# Shaping a nanobody against a 3-oxoacyl-(acyl-carrier-protein) synthase

The target is a 3-oxoacyl-(acyl-carrier-protein) synthase from Owenweeksia hongkongensis, possibly a single domain of it. The site spans strands, helices and loops, and mixes charged side chains with hydrophobic ones.

Target sequence: MTDLNVTSWSKITSVGIWQDGKPVLHFNEDKDASSKLKSAYKELGLSYPKFFKMDGLCKIGLLASELLLDSEVKEKYEDDEIALILSNNHSSLQSDADHVKQYTEGSASPAVFVYTLPNIVIGEICIRHKLLGESNFYIFEDFRSNQLLEQASLLMNTTPTKACLVGWLEYYENTFEAVFFLLEKEGANPATIQLLDTIKDTQY

Starting binder, a 116-residue nanobody: EVKLVESGGGLVQPGGSLRLSCAASGSTLRFYIMGWYRQTPGKQRDLVADIPNYGEANYGDSVKGRFTISRDNTKNTVYLQMNSLKPEDTAVYYCYGWLGRNRDYWGQGTQVTVSS

Computed backbone of the complex, before any changes:
């Protein structure tokens, strides 16, 4: 198998934001998810107004990727050399639930329909960072580090891909989690199933 | 452009106190973590204390209860209050700042000498 390394990772939960095991931001537990994500946008210094048009899943995906795709990474690789491999257990559950509620109450919002598609998160990240490489979104019952690593290795061996942004994200009823990994060919921390599972399962 | 500048080091007798400060410039973002490390000749840099923008400070075992770290985010400045100083606290103290991923920043260091 191709030797891949985790050179950085980001984790966003309803409690806070961490990168490489270090705290970036702690959320006020009395705030709802929208307010928490607005504060994250400000604290990370983003200047991307389209963020406020995104649904919750897209917002956490964008924030988690922003922490990893900084200027150093973007200068290191060509636009088609960074692949994006995301995964989720039920794609856009919050938007699907919102759509059903509105239908039951006699109306449905066209904007909610747009954000029920799983590829929207990938699209938003690719647009933000001008990524032109491979991108895939997988639906798994739970976090599948073995399958994500297998897909990253496949892309590294069969496409121009030299780095992979690999992620898991969920958003439902004011709770959320995004865990993203930057995988590269060179690094100090081999990308193993155990390492990814440890990072995913660690609570802060 | 990002620079960390330490001050407050010097010579002090055992049992004495010093306060180090470190001002950061060249960044419009507050560092996610600021802190202090120390190094004696021939040894690795050791964590003295660090403090995130939020939450609790983290201290090395040998300084817990004697040293206190604090920060002023409006001045982008971190402080280390060192009380009950011991000869083994003698070292060069380095200011540290972290802005995520590979963006670690270090000051030039300031000498602290505890001598009877």
């Amino acid at each position: 198998m191709t030797d891949l390394n985790v050179t950085s990772w980001s984790k966003i939960t309803s409690v806070g934001i961490w990168q490489d095991g270090k705290p970036v931001l702690h959320f006020n537990e009395d705030k709802d998810a929208s307010s928490k994500l607005k504060s994250a946008y400000k604290e990370l210094g983003l200047s991307y107004p389209k963020f406020f048009k995104m649904d919750g899943l897209c917002k956490i995906g964008l924030l988690a990727s922003e922490l990893l795709l900084d200027s150093e990474v973007k200068e290191k690789y060509e636009d088609d050399e960074i692949a994006l491999i995301l995964s989720n257990n039920h794609s856009s559950l919050q938007s699907d639930a919102d759509h059903v509620k509105q239908y039951t109450e006699g109306s449905a919002s066209p904007a909610v329909f747009v954000y029920t598609l799983p590829n929207i998160v990938i699209g938003e990240i690719c647009i933000r960072h001008k990524l032109l490489g491979e991108s895939n979104f997988y639906i798994f019952e739970d976090f599948r580090s073995n399958q994500l690593l297998e897909q990253a290795s496949l892309l590294m061996n069969t496409t121009p891909t030299k780095a992979c942004l690999v992620g898991w994200l969920e958003y439902y009823e004011n709770t959320f989690e995004a865990v993203f990994f930057l995988l590269e060919k060179e690094g100090a921390n081999p990308a193993t199933i155990q390492l990814l599972d440890t990072i995913k399962d660690t609570q802060y | 452009e990002v620079k960390l500048v330490e001050s407050g080091g010097g010579l002090v007798q055992p049992g004495g106190s010093l306060r180090l400060s470190c001002a950061a410039s060249g960044s419009t973002l507050r560092f996610y973590i600021m802190g202090w490390y120390r190094q004696t000749p021939g040894k690795q840099r050791d964590l003295v204390a660090d403090i995130p923008n939020y939450g609790e400070a983290n201290y090395g075992d040998s300084v817990k209860g004697r040293f206190t770290i604090s920060r002023d985010n409006t001045k982008n400045t971190v402080y280390l209050q060192m009380n009950s100083l011991k000869p083994e606290d003698t070292a060069v103290y380095y200011c540290y700042g972290w802005l995520g991923r590979n963006r670690d920043y270090w000051g030039q260091g300031t000498q602290v000498t505890v001598s009877s």

Numbering runs sequentially along each chain, without an antibody scheme. All structures and binding effects described here are computed, and none has been measured. Each variant makes one substitution in the incumbent, the best design so far.

## 1. R101K

What happens when lysine replaces R101 in the binder's CDR3? The arginine lies against target S8, L68 and D70, forms salt bridges with D70 and E72, and makes a backbone hydrogen bond to Q19.

The variant is predicted to bind more weakly and is dropped. Lysine loses target L68 and E72 while keeping the other contacts, which suggests that arginine's reach and broad charged tip matter beyond charge alone.

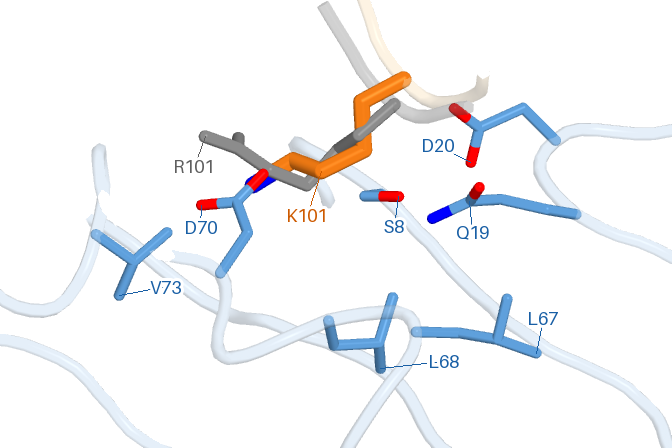
R101K, with the old side chain in gray, the new one in orange, and target S8, Q19, D20, L67, L68, D70 and V73 in blue. Here and below, any dashes link polar atoms that lie close in one sampled model; a bond that most other predictions lack is treated as absent in the text.

## 2. N102E

How does glutamate fare in place of CDR3 residue N102, which only grazes target E72?

It is predicted to impair binding severely and is discarded. No reliable model of the complex emerges. A plausible cause is repulsion between the added negative charge and target D70 and E72.

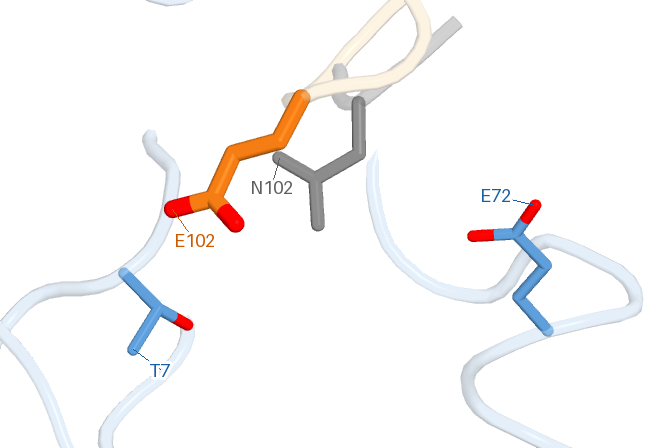
N102E beside target T7 and E72.

## 3. N53G

Binder N53, in CDR2, has no consistent contact with the target, so what does a change to glycine do?

N53G is predicted to improve binding, and this variant becomes the incumbent. Glycine has no lasting contact either, so contacts do not explain the gain. It may let the loop adopt a more favorable backbone shape.

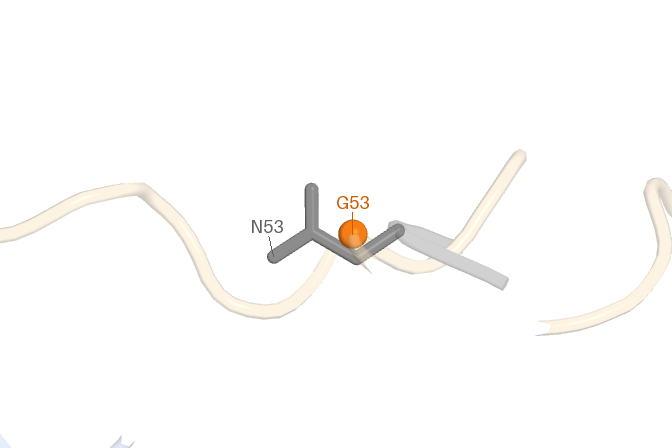
N53G, with no target residue near enough to be drawn.

## 4. Y54N

In the incumbent, CDR2 residue Y54 rests against target L25 and E43. What follows from trading its ring for asparagine?

Predicted binding is about the same, so tyrosine stays. Asparagine keeps target L25 but loses E43, while binder Y32 gains contact with target L67. These changes may offset each other.

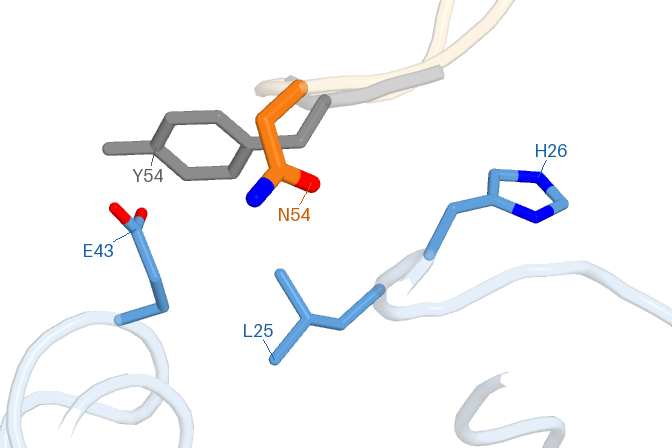
Y54N with target L25, H26 and E43.

## 5. W98D

CDR3 residue W98 lies across target Q19, K22 and V24. What does aspartate do here?

The variant is predicted to bind far more weakly, and W98 is retained. The binder can no longer be placed with confidence. Although aspartate could in principle pair with a lysine, it probably cannot replace the ring's broad nonpolar surface.

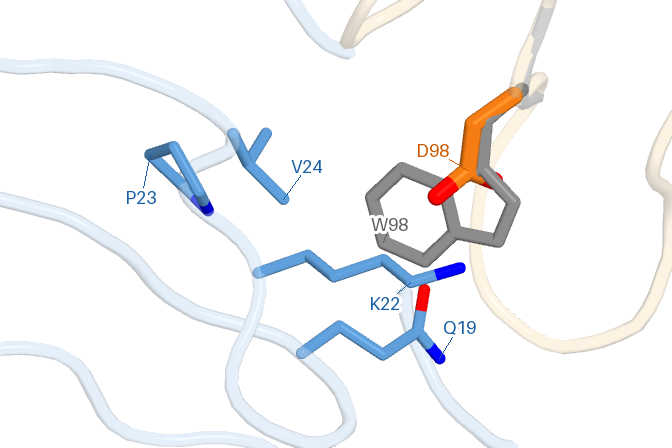
W98D laid onto the earlier design's pose, with target Q19, K22, P23 and V24.

## 6. L29F

What is the effect of phenylalanine at CDR1 residue L29, which just brushes target L44 and G45?

Predicted binding falls sharply, so leucine remains. With no dependable bound structure, the cause is uncertain. The larger ring may crowd the target or distort CDR1.

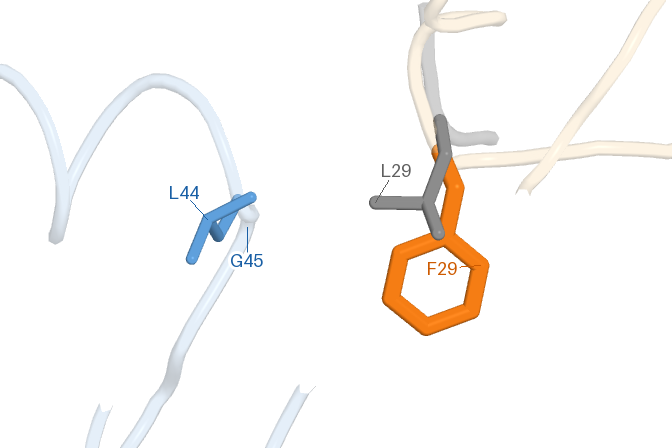
L29F near target L44 and G45.

## 7. D104N

Binder D104, in CDR3, forms a salt bridge with target K22. What happens when neutral asparagine takes its place?

Predicted binding hardly changes, and the incumbent keeps D104. Asparagine only skims target K22. The salt bridge apparently adds little, perhaps because water competes for the charged groups.

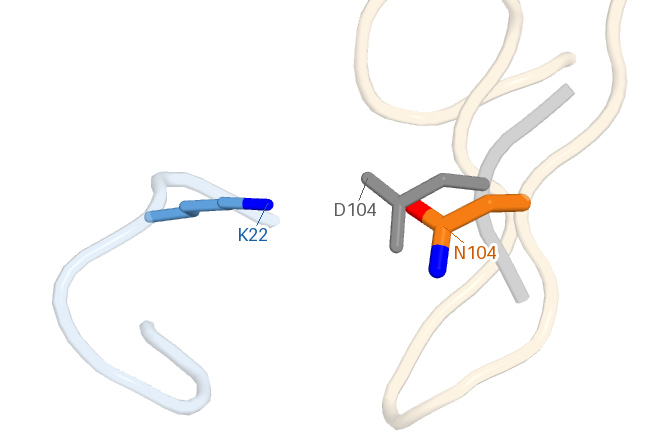
D104N beside target K22.

## 8. I33P

How does proline compare with CDR1 residue I33, which sits against target K22 and P23?

The substitution is predicted to impair binding greatly and is not kept. The modelled complex is too uncertain to interpret. Proline restricts the backbone and lacks an amide hydrogen, so it may disturb the local structure as well as remove isoleucine's fit.

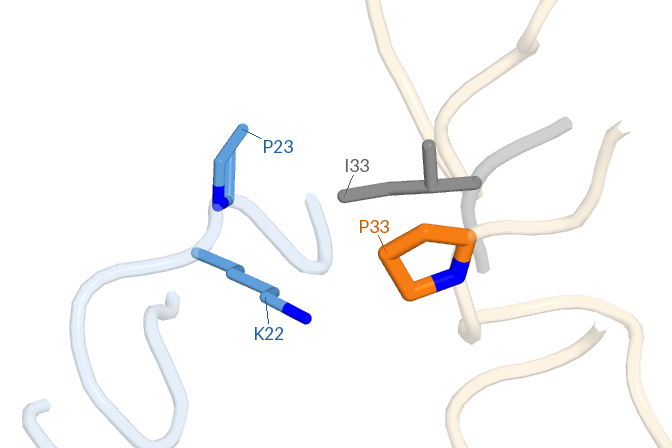
I33P with target K22 and P23.

## 9. Y96I

CDR3 residue Y96 hydrogen-bonds to target K22. What comes of replacing it with isoleucine?

Much weaker binding is predicted, leaving the incumbent unchanged. No trustworthy bound arrangement is found. Isoleucine is shorter and has no hydroxyl, so the loss may reflect the missing hydrogen bond, the missing ring, or both.

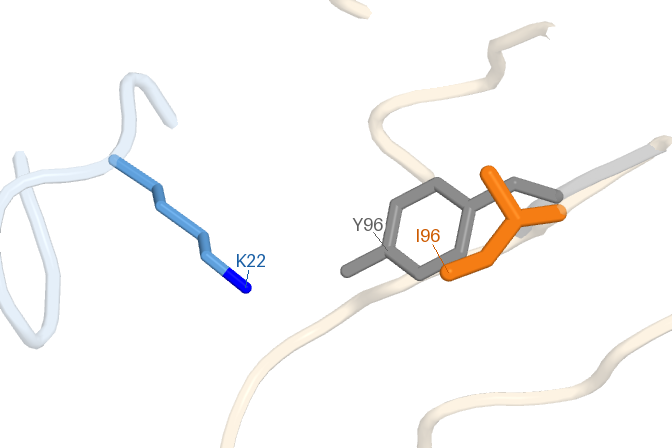
Y96I laid onto the earlier design's pose, with target K22.

## 10. I33W

What if binder I33, in contact with target K22 and P23, becomes tryptophan?

This variant is predicted to bind far more weakly and is set aside. Tryptophan touches target P23 and hydrogen-bonds to its backbone, but loses K22, and binder P52 loses its own contact with target P23. Binder Y32 gains target L67, and binder R103 gains a salt bridge with target D70. The bulky ring probably disrupts the fit around the target's proline more than the new contacts can repay.

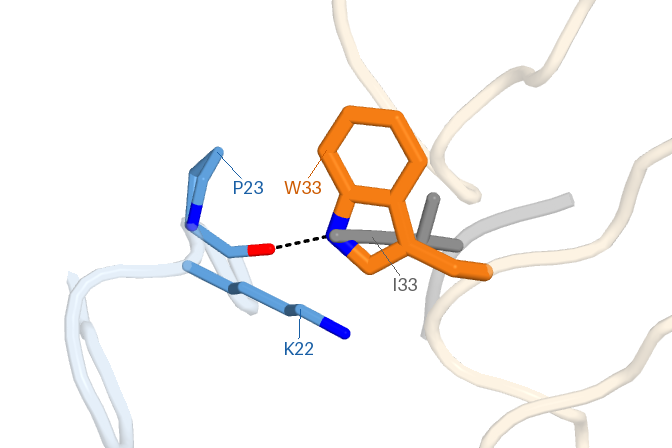
I33W with target K22 and P23.

## 11. P52L

CDR2 residue P52 also rests on target P23. How does leucine do in its place?

The variant is predicted to bind more tightly and becomes the incumbent, carrying P52L and N53G. Leucine keeps target P23, while binder E56 now lies against target H26 and hydrogen-bonds to it. Binder Y32 gains target L67, though binder I33 loses target K22. Leucine may preserve the nonpolar contact while freeing CDR2 to settle along the target's strand.

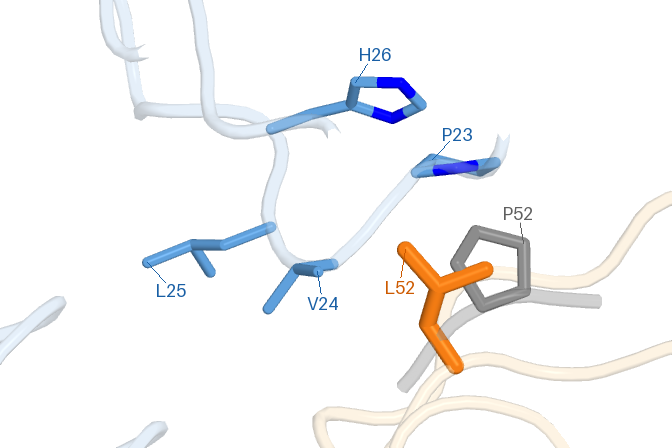
P52L with target P23, V24, L25 and H26.

## 12. G53V

Binder G53 now makes glancing contact with target E43. What does valine do at this position?

It is predicted to impair binding, so glycine stays. Valine presses against target E43, and binder Y32 gains target L44, so the contacts do not account for the decline. A branched side chain may strain a backbone shape that glycine adopts easily.

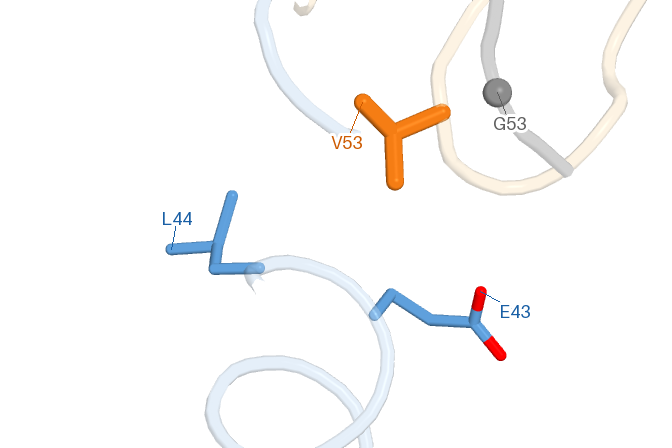
G53V near target E43 and L44.

## 13. E56S

What changes when serine replaces CDR2 residue E56, which both leans on target H26 and hydrogen-bonds to it?

The prediction is essentially level, and E56 is retained. Serine keeps the hydrogen bond without the packing, and binder R103 no longer nestles against target D70. Glutamate's length and charge appear dispensable here.

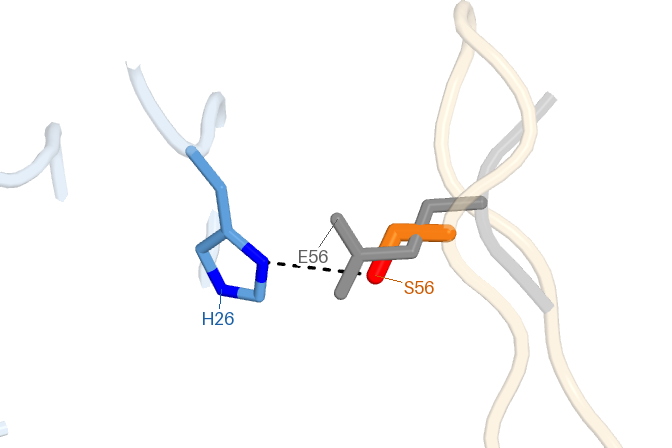
E56S beside target H26.

## 14. G53L

How does leucine fare at binder G53, which lies at the fringe of target E43?

Weaker binding is predicted, and the variant is dropped. Leucine only grazes target E43, while binder Y32 gains target L44, so again the contacts offer no explanation. Asparagine, valine and leucine have each done worse than glycine, pointing to a need for backbone freedom or minimal bulk.

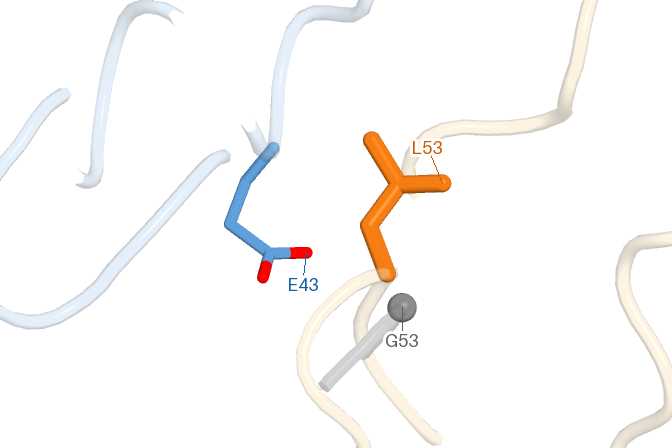
G53L near target E43.

## 15. Y54N

Binder Y54 now rests on target L25 and hydrogen-bonds to the backbone of target H26. What does asparagine do in this setting?

This time Y54N is predicted to improve binding, and it joins the incumbent. Asparagine only lightly touches target L25 and H26, while binder Y32 gains target L44. The smaller residue may let the binder seat better. The same substitution was neutral before P52L, which suggests that its value depends on the surrounding loop.

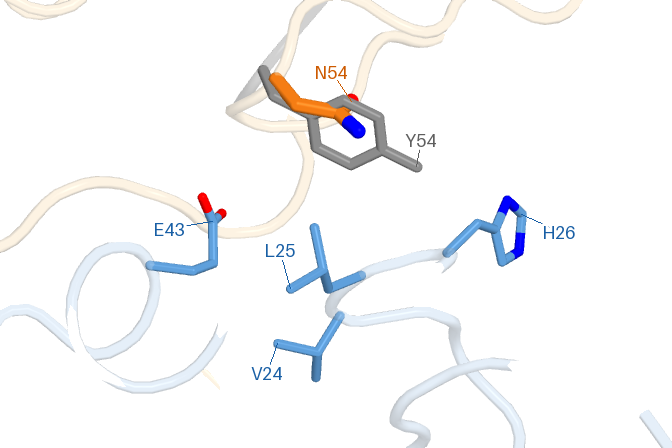
Y54N with target V24, L25, H26 and E43.

## 16. W98V

What happens when valine replaces binder W98, which spans target Q19, K22 and V24?

The variant is predicted to bind more weakly and is not carried forward. Valine holds only target K22. Binder R101 shifts its backbone hydrogen bond from target Q19 to D20 and gains target L68, while binder N102 hydrogen-bonds to the backbone of target T7. Binder Y32 and L52 lose target L44 and H26, respectively. Together with the aspartate result, this suggests that the position needs both size and nonpolar character.

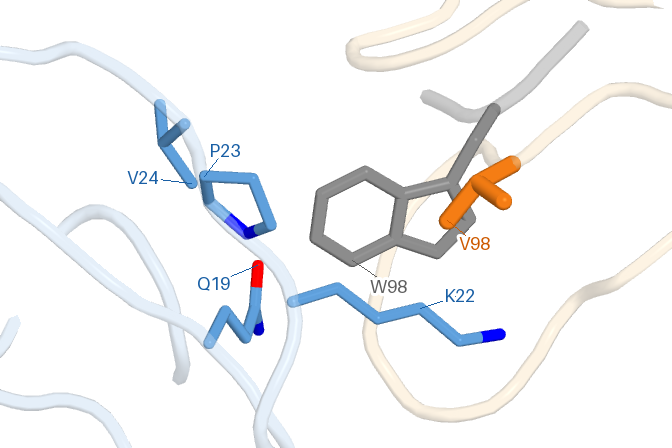
W98V with target Q19, K22, P23 and V24.

## 17. L52S

Binder L52 sits against target P23 and H26. What is the effect of serine there?

L52S is predicted to impair binding severely, so leucine stays. Serine scarcely reaches target H26 and loses P23. Binder N54 gains a hydrogen bond to the backbone of target H26, but binder Y32 loses target L67, and binder R103 loses its salt bridge with target D70. A small polar side chain probably cannot supply the packing that proline and leucine provide.

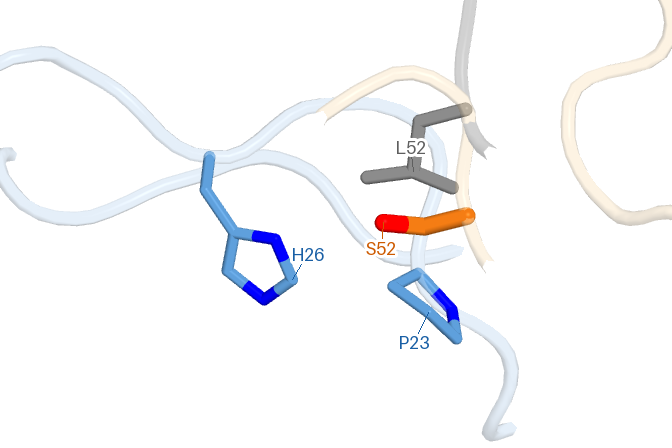
L52S with target P23 and H26.

## What the target wants from a binder

The best design overall carries P52L, N53G and Y54N, all in CDR2. It is predicted to bind far more tightly than the starting nanobody, and its interface is modelled with confidence.

Final sequence: EVKLVESGGGLVQPGGSLRLSCAASGSTLRFYIMGWYRQTPGKQRDLVADILGNGEANYGDSVKGRFTISRDNTKNTVYLQMNSLKPEDTAVYYCYGWLGRNRDYWGQGTQVTVSS

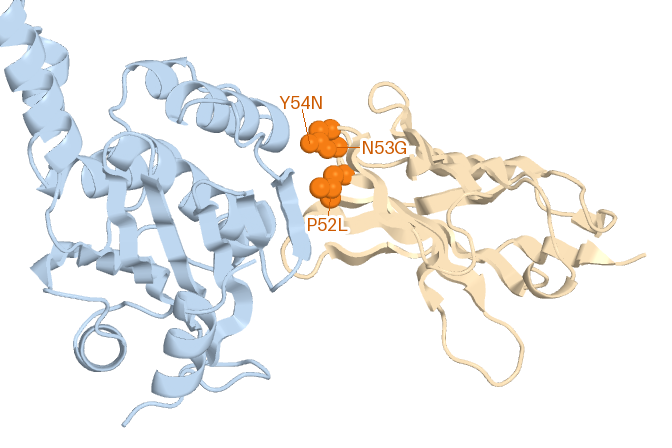
The final complex, with the target in pale blue, the binder in pale orange, and the side chains that differ from the start as orange spheres.

The predictions favor well-fitted nonpolar side chains along the target's strands: a large aromatic at binder position 98 over target Q19, K22 and V24, with isoleucine at binder 33 and leucine at 52 against target P23. They also favor tyrosine at binder 96, hydrogen-bonded to target K22, and arginine at binder 101, paired with target D70 and E72. Within CDR2, they prefer glycine at 53 and, once L52 is present, asparagine at 54.

In the final model, binder Y32 covers target V24, E43, L44 and L67, while binder R30 and R103 form salt bridges with target E43 and D70, respectively. No variant tests these three positions. The charges of binder E56 and D104 each appear optional.

The predictions argue against shrinking binder W98 or L52, placing proline or tryptophan at 33, and adding a side chain at 53. They likewise disfavor phenylalanine at binder 29, isoleucine at 96, lysine at 101, and glutamate at 102 beside the target's acidic patch.